# Glycerol Dehydratase and a Nanobody: Guess Each Mutant

The target is glycerol dehydratase from Gammaproteobacteria. Every structure and every effect on binding described here is computed, and none has been measured.

Target sequence: MSELHKPQIEVYWSNLLVTLELLDYVLQGIEEEGVPYHTVQQELPSDATQLSAKAALESSLEVGIGWDNQGNLALHHRRLPDNESLFRADWPHTPESLRLFGSHAARLVKGLPFKFQQP

Starting nanobody, numbered sequentially along the chain as shown: QVQLQESGGGLVQPGGSLRLSCAASGSLSSFILVGWYRQAPGKQRELVAAILDEEYINYADSVKGRFTISRDNAKNTVYLQMNSLKPEDTAVYYCTAFGRRDKDLYWGQGTQVTVSS

Predicted starting complex, target first:
């Protein structure tokens, strides 16, 4: 059950290529920055940009992550045009790159610089 | 309030070049994103090129290799060098900035680029 007033990042993800282990790396990146999140599994054929835009629209923090059936990730802010995402990462990924992607979302919420080079 | 002023648009033949400039009223470091979007008649506004967090540069696939975005922090100015222009590049080009602290999206008034023989 989603609550529209909860201050949380929305993470919309597909289960075709994304395992719970892979998802957890992204969530670790968000958690390490101290920002709440909510995950929603999606089964409809949507690309990462569309998923992230939908997630950002539903997020009270205005930040959404989309992870599509092709394994591509997108980060979006609700106030940006919804036919483009703020940041994208294409398949394949490493645990480290997934954790960094999550940190980008949280740091976007906090207004802090992204960590483009992190172990 | 952030103000963005574009210049450099105009009419050019296919294969030609134009350089767009965008002067910001404040420091470029206050933005998560600075860049350029465009809108052709009857189409949605789309990304052309953007600099994220002063380091990452994103280009739309349709302009890669032909357009170059750059910035001059001392002048609070963002540039778009457009080479090898095509009729499909015809659009109003908007300077765009997304505020780090206020999370507001700012747009310039737009500058028309027309590529026609």
């Amino acid at each position: 059950m989603s609550e529209l007033h909860k201050p949380q990042i929305e993470v919309y993800w597909s289960n075709l290529l994304v395992t719970l282990e892979l998802l957890d790396y992204v969530l670790q990146g968000i958690e390490e920055e101290g920002v709440p999140y909510h995950t929603v599994q999606q089964e409809l054929p949507s690309d990462a940009t569309q998923l992230s835009a939908k997630a950002a629209l539903e997020s009270s923090l205005e930040v959404g992550i989309g992870w599509d059936n092709q394994g591509n990730l997108a980060l979006h802010h609700r106030r940006l045009p919804d036919n483009e995402s703020l940041f994208r990462a294409d398949w394949p990924h490493t645990p480290e790159s997934l954790r960094l992607f999550g940190s980008h979302a949280a740091r976007l919420v906090k207004g802090l610089p992204f960590k483009f080079q992190q172990p | 309030q952030v103000q963005l002023q574009e210049s450099g648009g105009g009419l050019v033949q296919p294969g030609g070049s134009l350089r767009l400039s965008c002067a910001a009223s404040g420091s470029l470091s206050s933005f998560i994103l600075v860049g350029w979007y465009r809108q052709a008649p009857g189409k949605q506004r789309e990304l052309v090129a953007a600099i994220l967090d002063e380091e990452y540069i994103n280009y739309a696939d349709s302009v890669k290799g032909r357009f170059t975005i750059s910035r001059d922090n001392a002048k609070n100015t963002v540039y778009l060098q457009m080479n090898s222009l095509k009729p499909e590049d015809t659009a109003v080009y908007y300077c765009t900035a997304f505020g780090r602290r206020d999370k507001d999206l700012y747009w310039g008034q737009g500058t028309q680029v027309t590529v026609s023989s």

## L52I

I'm worried L52I might wreck binding. Should I be?

Prediction: No, it should enhance it. Position 52 is in the binder's CDR2. In the starting model, L52 rests against the target's L86; I52 keeps that contact and adds F114. One framework contact disappears, the hydrogen bond from the binder's Q44 to the target's N83. Isoleucine is as greasy as leucine but branches closer to the backbone, a shape that may suit this greasy pair better. L52I joins the baseline.

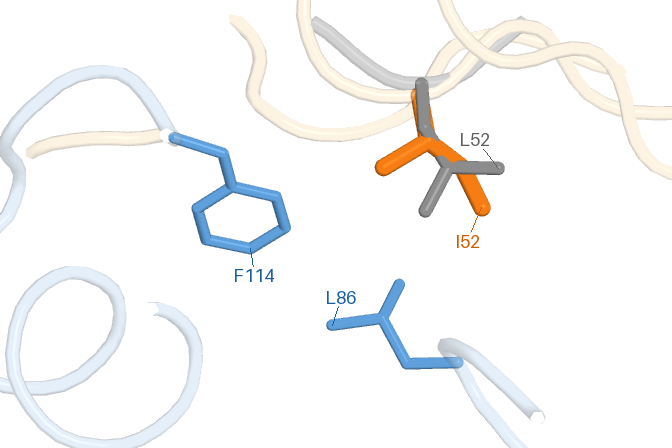
Close-up of L52I, with the old side chain in gray, the new one in orange and the target's L86 and F114 in blue. Throughout, dashed lines are the polar contacts of just the one model drawn; some don't hold up in repeat predictions, and the text doesn't count them.

## E55G

Is the E55G mutant predicted to be the better binder here?

Prediction: No, the two are predicted to be comparable. E55, also in CDR2, lies against the target's F116 in the baseline. Glycine has no side chain to put there, and G55 makes no steady contact with the target. Since losing the contact costs nothing noticeable in the prediction, E55 probably contributes little through it. The baseline stays as it was, with E55 in place.

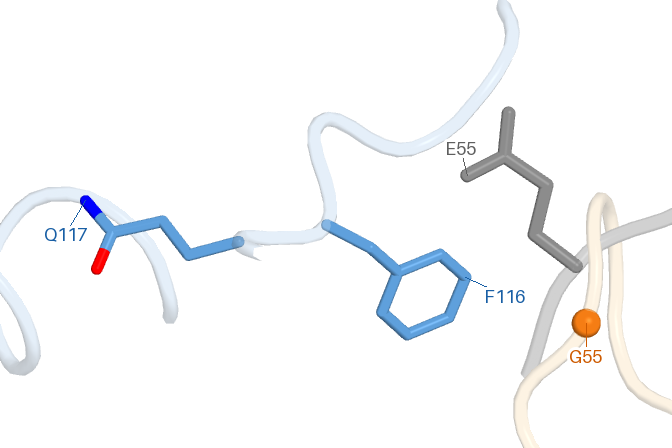
Close-up of E55G beside the target's F116 and Q117.

## E55A, F98Y, R100L

I hope you don't mind my asking, but does combining E55A, F98Y and R100L reduce how well the binder holds onto the target?

Prediction: Yes, the hold is expected to be much reduced. In the baseline, E55 of CDR2 touches F116, while two CDR3 residues reach elsewhere: F98 to the target's H77 and L80, and R100 to G111. With all three replaced, the model finds no binding arrangement it can trust, so there are no new contacts to read. The replacements came together, and this mutant alone cannot say which does the harm. The baseline is unchanged.

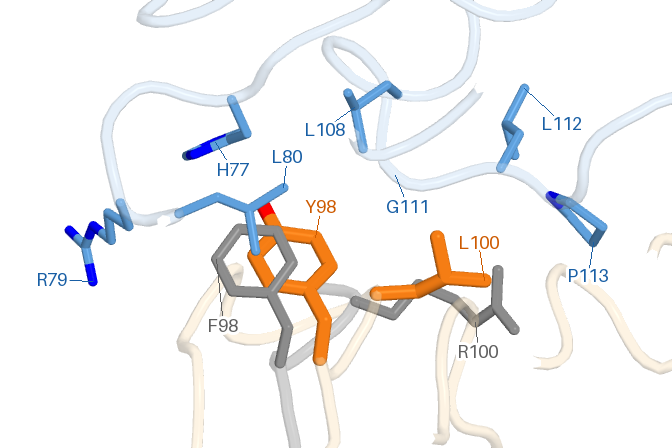
Close-up of F98Y and R100L near the target's H77, L80, L108 and G111.

## Y56F

What is the expected affinity change for the Y56F mutant?

Prediction: None to speak of. Y56 sits in CDR2 against the target's F87 and F116, and F56 touches the same two residues. Elsewhere, the binder's I32 now meets L108, and the side chain of K103 hydrogen-bonds to the backbone of L108. The replacement removes only a hydroxyl, so the aromatic ring is probably what counts at this stage. The baseline keeps Y56.

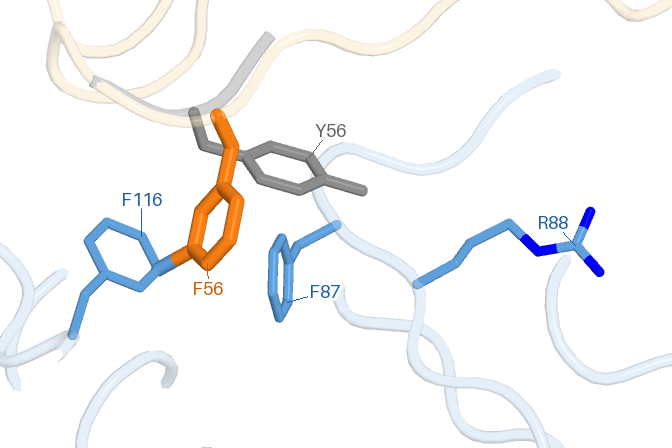
Close-up of Y56F with the target's F87, R88 and F116.

## F98H

What happens to binding of the target when the binder carries F98H?

Prediction: Binding probably deteriorates, and by a large margin. F98, in CDR3, lies against the target's H77 and L80. Histidine also has a ring, but a smaller and more polar one, which is probably a poor partner for greasy L80. The model offers no reliable placement for this mutant, so its contacts remain unknown. F98 stays in the baseline.

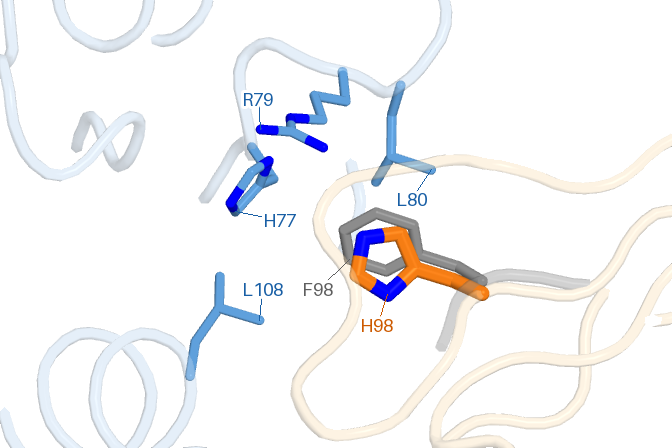
Close-up of F98H, laid onto the earlier design's pose, near the target's H77, R79, L80 and L108.

## K103W

Is it correct to say that the K103W mutant outperforms the baseline in binding the target?

Prediction: Incorrect; it is expected to underperform. K103 is a CDR3 residue with two hydrogen bonds in the baseline: its backbone bonds to the target's R79, and its side chain bonds to the backbone of V109, which it also touches. W103 swaps these for broad contact with L61, E62, H77, R79 and V109, and the binder's F98 now touches R79 as well. More surface is covered, yet the prediction is worse, perhaps because tryptophan cannot replace the charged lysine's hydrogen bond. K103 stays.

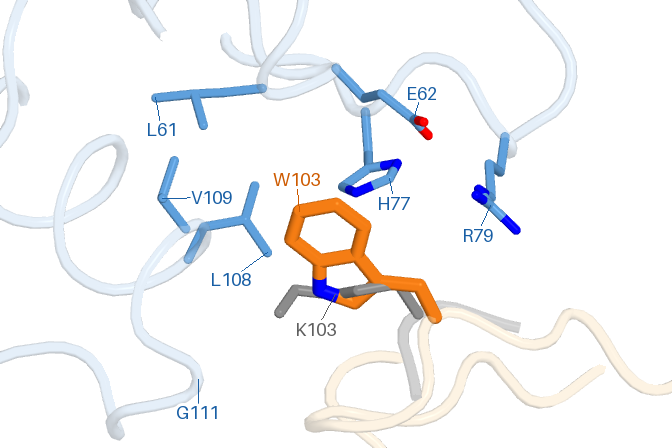
Close-up of K103W among the target's L61, E62, H77, R79 and V109.

## I52Y

I'm worried I52Y might wreck binding. Should I be?

Prediction: Yes, binding is predicted to worsen greatly. I52, in CDR2, touches the target's L86 and F114 in the baseline. Tyrosine is much larger and carries a polar hydroxyl, so it is probably too bulky for a place that isoleucine fills well. No dependable pose emerges, which leaves the clash itself unproven. The baseline keeps I52.

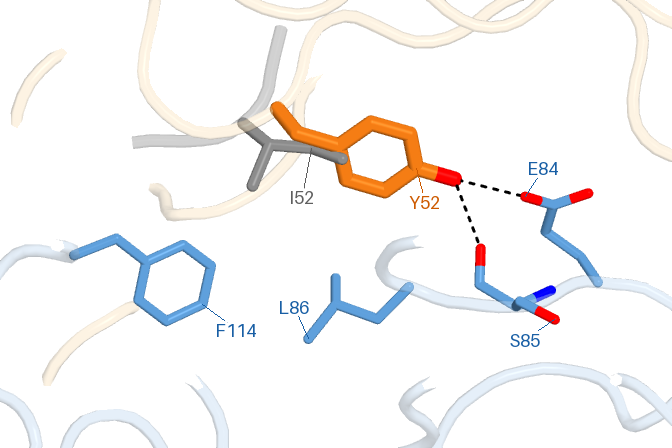
Close-up of I52Y with the target's E84, S85, L86 and F114.

## F98N

Is the F98N mutant predicted to be the better binder here?

Prediction: No, it is predicted to be far worse. The baseline's F98 covers the target's H77 and L80 from CDR3. Asparagine is small and polar and has no ring, so it probably leaves that greasy contact unfilled. Once more, the model cannot place the mutant with any confidence. F98 remains.

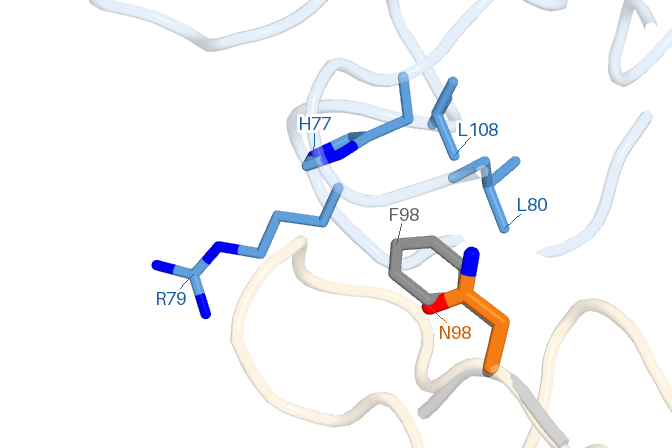
Close-up of F98N, laid onto the earlier design's pose, near the target's H77, R79, L80 and L108.

## I32V

I hope you don't mind my asking, but does I32V reduce how well the binder holds onto the target?

Prediction: No, the hold is expected to become firmer. Position 32 is in CDR1. The baseline's I32 only grazes the target's L108, whereas V32 settles against both L86 and L108. Valine is just as greasy but slightly smaller, and that smaller size may let it sit better here. I32V is carried forward, so the baseline now has V32 alongside I52.

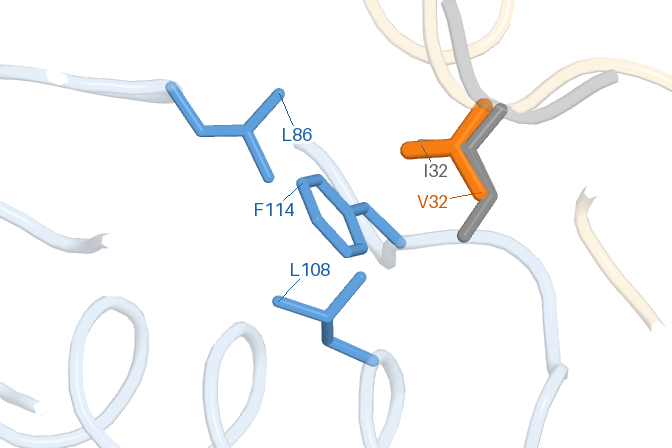
Close-up of I32V with the target's L86, L108 and F114.

## F98L

What is the expected affinity change for the F98L mutant?

Prediction: A decrease. From CDR3, L98 still touches the same target residues as F98, H77 and L80. The surroundings shift, though. The binder's L33 gains L80 and L105 gains R79, while V32 loses L86, D53 loses P113 and E55 loses F116. Leucine is greasy but has no aromatic ring, so greasiness alone is probably not enough at this position. F98 stays in the baseline.

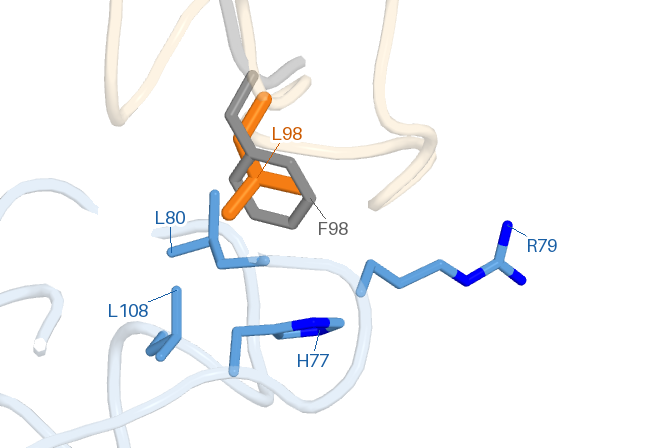
Close-up of F98L near the target's H77, R79, L80 and L108.

## L33W

What happens to binding of the target when the binder carries L33W?

Prediction: Binding probably deteriorates sharply. L33 belongs to CDR1 and rests against the target's L86 in the baseline. Tryptophan is also largely greasy but far bigger, so size is the likelier problem. With no trustworthy pose for the mutant, that stays an inference. L33 is kept.

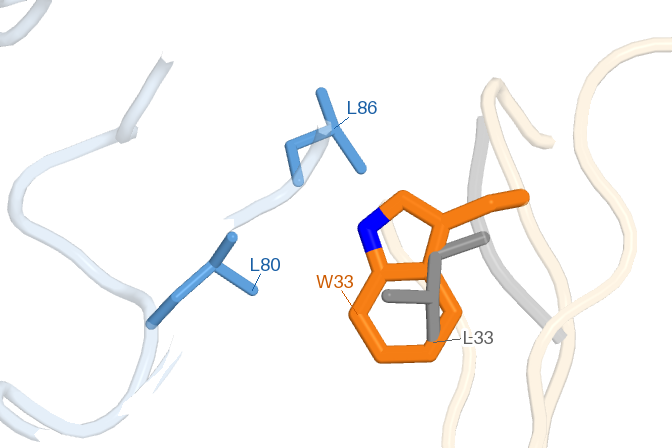
Close-up of L33W with the target's L80 and L86.

## R100Y, D102E, D104E

Is it correct to say that the mutant combining R100Y, D102E and D104E outperforms the baseline in binding the target?

Prediction: Incorrect; it is expected to underperform by a wide margin. All three positions are in CDR3. In the baseline, R100 touches the target's G111, D102 comes only marginally near R79, and D104 forms a salt bridge with R79. Both glutamates keep the negative charge on a longer side chain, while tyrosine gives up arginine's positive charge. The mutant has no reliable pose, and the replacements were never separated, so the blame cannot be assigned. The baseline is unchanged.

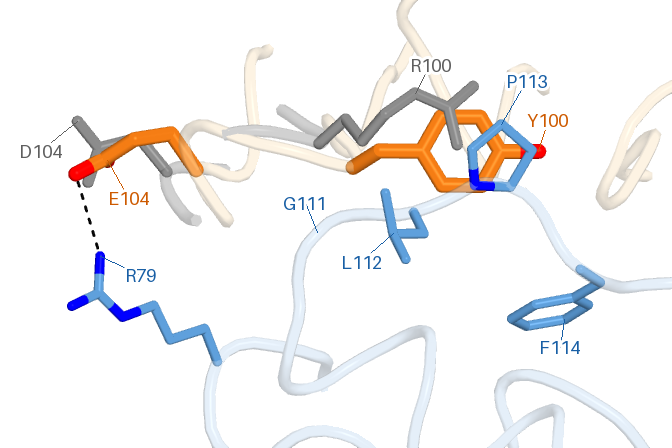
Close-up of R100Y and D104E with the target's R79, G111, L112, P113 and F114.

## R101N

I'm worried R101N might wreck binding. Should I be?

Prediction: Yes, binding is predicted to worsen. R101, in CDR3, lightly brushes the target's K110, G111 and L112. The shorter, uncharged N101 brushes only G111. Meanwhile, the binder's V32 picks up F114. Arginine's greater length may be worth something here, but contacts this faint do not fully explain the loss. R101 stays in the baseline.

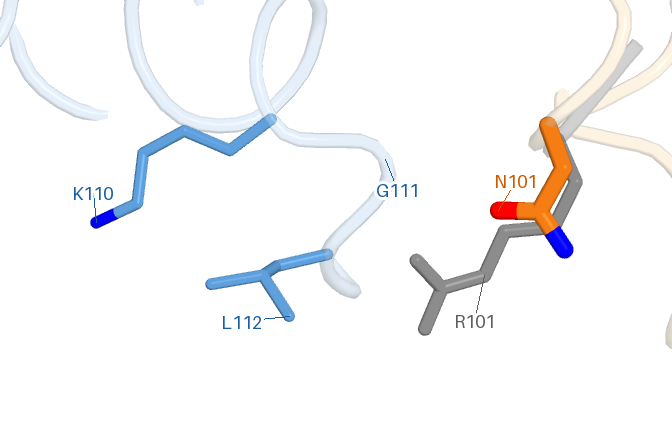
Close-up of R101N with the target's K110, G111 and L112.

## F98Y

Is the F98Y mutant predicted to be the better binder here?

Prediction: No, it is predicted to be far worse. In the baseline, F98 of CDR3 lies against the target's H77 and L80. Tyrosine keeps the aromatic ring and adds one hydroxyl, so that polar group is probably unwelcome beside L80. The model gives no confident arrangement to confirm it. This replacement also appeared in the earlier group with E55A and R100L, and here it looks damaging by itself. F98 remains.

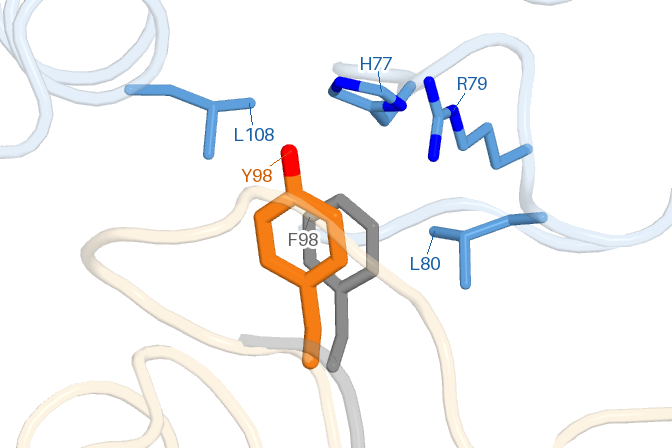
Close-up of F98Y near the target's H77, R79, L80 and L108.

## R100M

I hope you don't mind my asking, but does R100M reduce how well the binder holds onto the target?

Prediction: Yes, the hold is expected to be much reduced. R100 reaches the target's G111 from CDR3 in the baseline. Methionine is also long and flexible but has no charge, which suggests that arginine's positive charge matters. The listed contact with G111 does not show why, and the mutant has no dependable pose to compare. The baseline keeps R100.

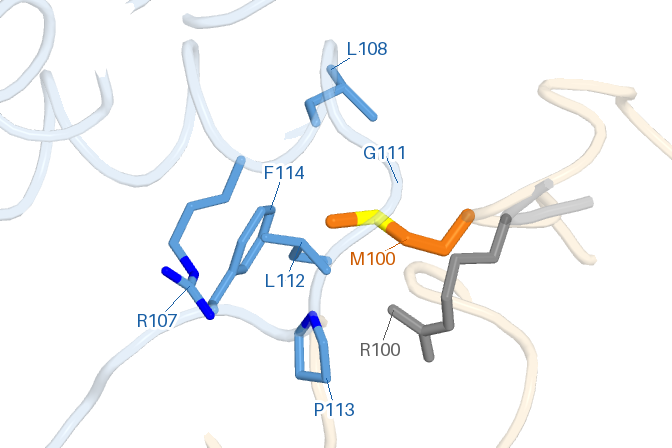
Close-up of R100M with the target's R107, L108, G111, L112, P113 and F114.

## I52W, Y56I, L105V

What is the expected affinity change for the mutant carrying I52W, Y56I and L105V?

Prediction: A large decrease. In the baseline, two CDR2 residues, I52 and Y56, touch the target's L86 and F114 and its F87 and F116 respectively, while L105 of CDR3 touches L80. The mutant puts a bulky ring at 52, removes the ring at 56 and trims the side chain at 105. Any of these might hurt, but they were changed together and no reliable pose separates them. All three original residues stay.

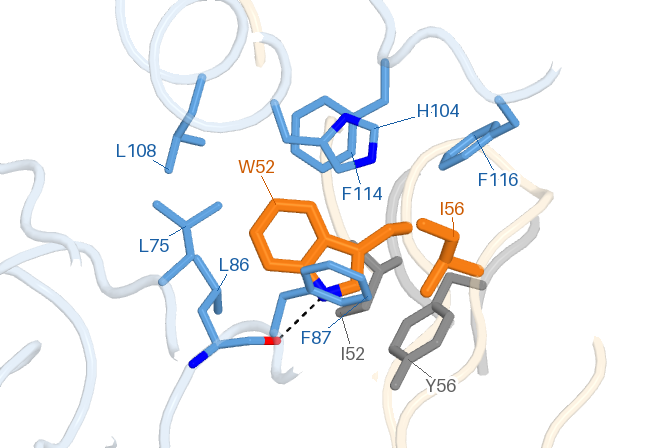
Close-up of I52W and Y56I among the target's L86, F87, H104, F114 and F116.

## S30N, E54G, E55G

What happens to binding of the target when the binder carries S30N, E54G and E55G?

Prediction: Binding probably improves. Position 30, in CDR1, has no steady target contact before or after. In CDR2, E54 touches nothing steadily, while G54 skims F114, K115 and F116; E55's contact with F116 thins to a light touch from G55. Nearby, the binder's V32 gains F114, and Y56 gains both contact and a hydrogen bond with H104. Small, uncharged glycines may suit the phenylalanines better than charged glutamates. E55G alone changed little on an earlier baseline, and the three are not separated here, so none gets sole credit. All three join the baseline.

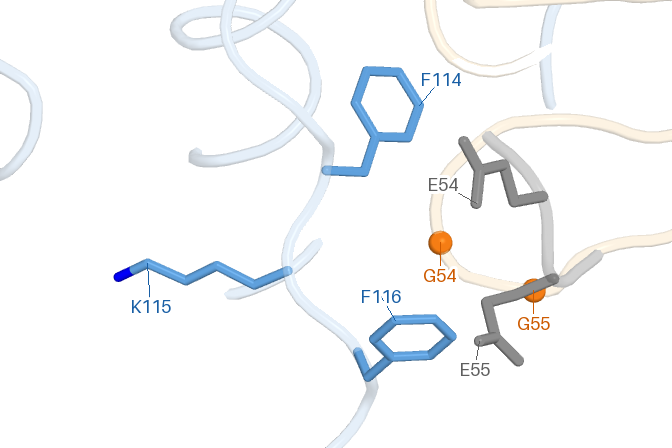
Close-up of E54G and E55G with the target's F114, K115 and F116, the old binder laid onto the new pose.

## I52M, G54R, Y56R

Is it correct to say that the mutant combining I52M, G54R and Y56R outperforms the baseline in binding the target?

Prediction: Incorrect; it is expected to underperform by a wide margin. All three positions are in CDR2. In the baseline, I52 touches the target's L86, G54 skims F114, K115 and F116, and Y56 touches F87 and H104 and hydrogen-bonds to H104. The two arginines bring positive charge close to the target's own K115, which may repel them. No trustworthy pose results, and the individual effects remain tangled. The baseline is unchanged.

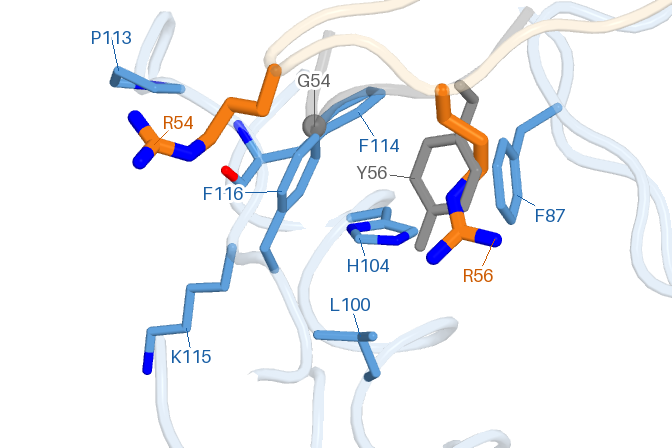
Close-up of G54R and Y56R among the target's F87, H104, F114, K115 and F116.

## V32I

I'm worried V32I might wreck binding. Should I be?

Prediction: Yes, binding is predicted to worsen. V32, in CDR1, touches the target's L86, L108 and F114 in the baseline. I32 keeps the first two but loses F114, and the binder's D53 loses P113. A new hydrogen bond from K103's side chain to the backbone of L108 does not make up for this. Isoleucine is slightly larger, and the smaller valine again appears to suit this spot better. V32 stays.

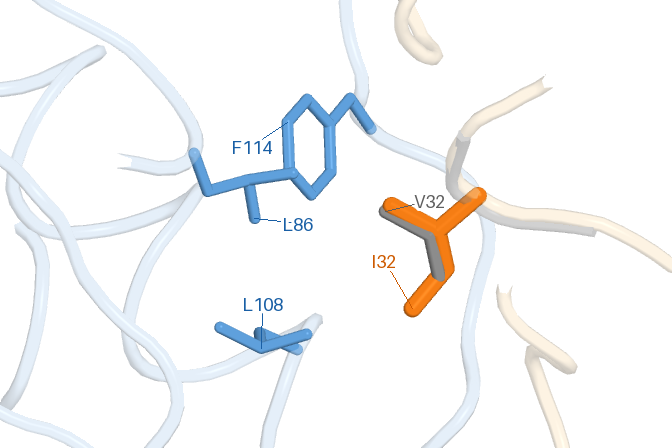
Close-up of V32I with the target's L86, L108 and F114.

## The design that results

The best predicted design carries S30N, I32V, L52I, E54G and E55G. It is predicted to bind far better than the starting nanobody, and its modelled interface is held with moderate confidence.

Final nanobody sequence: QVQLQESGGGLVQPGGSLRLSCAASGSLSNFVLVGWYRQAPGKQRELVAAIIDGGYINYADSVKGRFTISRDNAKNTVYLQMNSLKPEDTAVYYCTAFGRRDKDLYWGQGTQVTVSS

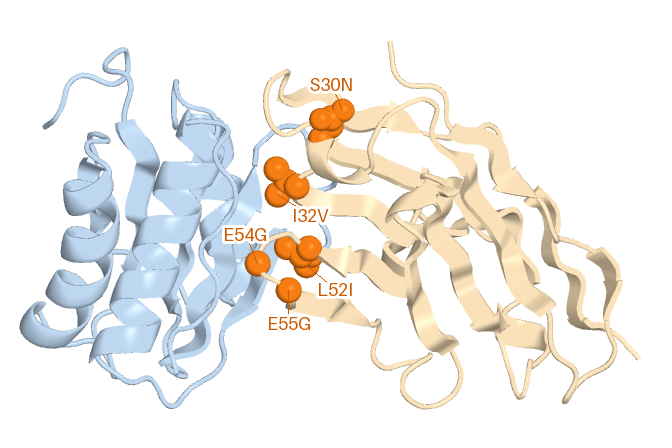
The whole final complex, with the target in pale blue, the binder in pale orange and the side chains that differ from the start as orange spheres.

## What this target wants from a binder

The predictions favor compact, greasy side chains facing the target's L86, L108 and F114. At position 32, valine is preferred to isoleucine on two different baselines. At 52, isoleucine is preferred to leucine, and tyrosine looks far too much; tryptophan and methionine appeared only in failing groups. At 33, leucine is favored over tryptophan.

Position 98 is the most thoroughly tested, and it favors phenylalanine. Leucine is predicted to be worse, while tyrosine, histidine and asparagine are far worse. Against H77 and L80, the binder seems to need a ring that is also free of polar groups.

Charge matters on the rest of CDR3. Arginine is favored at 100, where methionine alone is predicted to be very costly, and at 101, where asparagine costs less. Lysine at 103 is favored over tryptophan, despite tryptophan's wider contact. D104 forms a salt bridge with the target's R79 and is worth keeping, although its replacement by glutamate was never tested alone. The same caution applies to L105, which touches L80.

In CDR2, an aromatic residue suits position 56. Phenylalanine matched tyrosine on an early baseline, but that was before the hydrogen bond to H104 appeared, so tyrosine is the safer choice now. Glycines at 54 and 55 are favored as part of a group that also included S30N, and their separate shares are unknown.

The changes to avoid are oversized rings at 33 and 52, polar groups at 98 and the loss of positive charge at 100. Adding arginines at 54 and 56 also looks unwise, though that warning rests on a single combined mutant.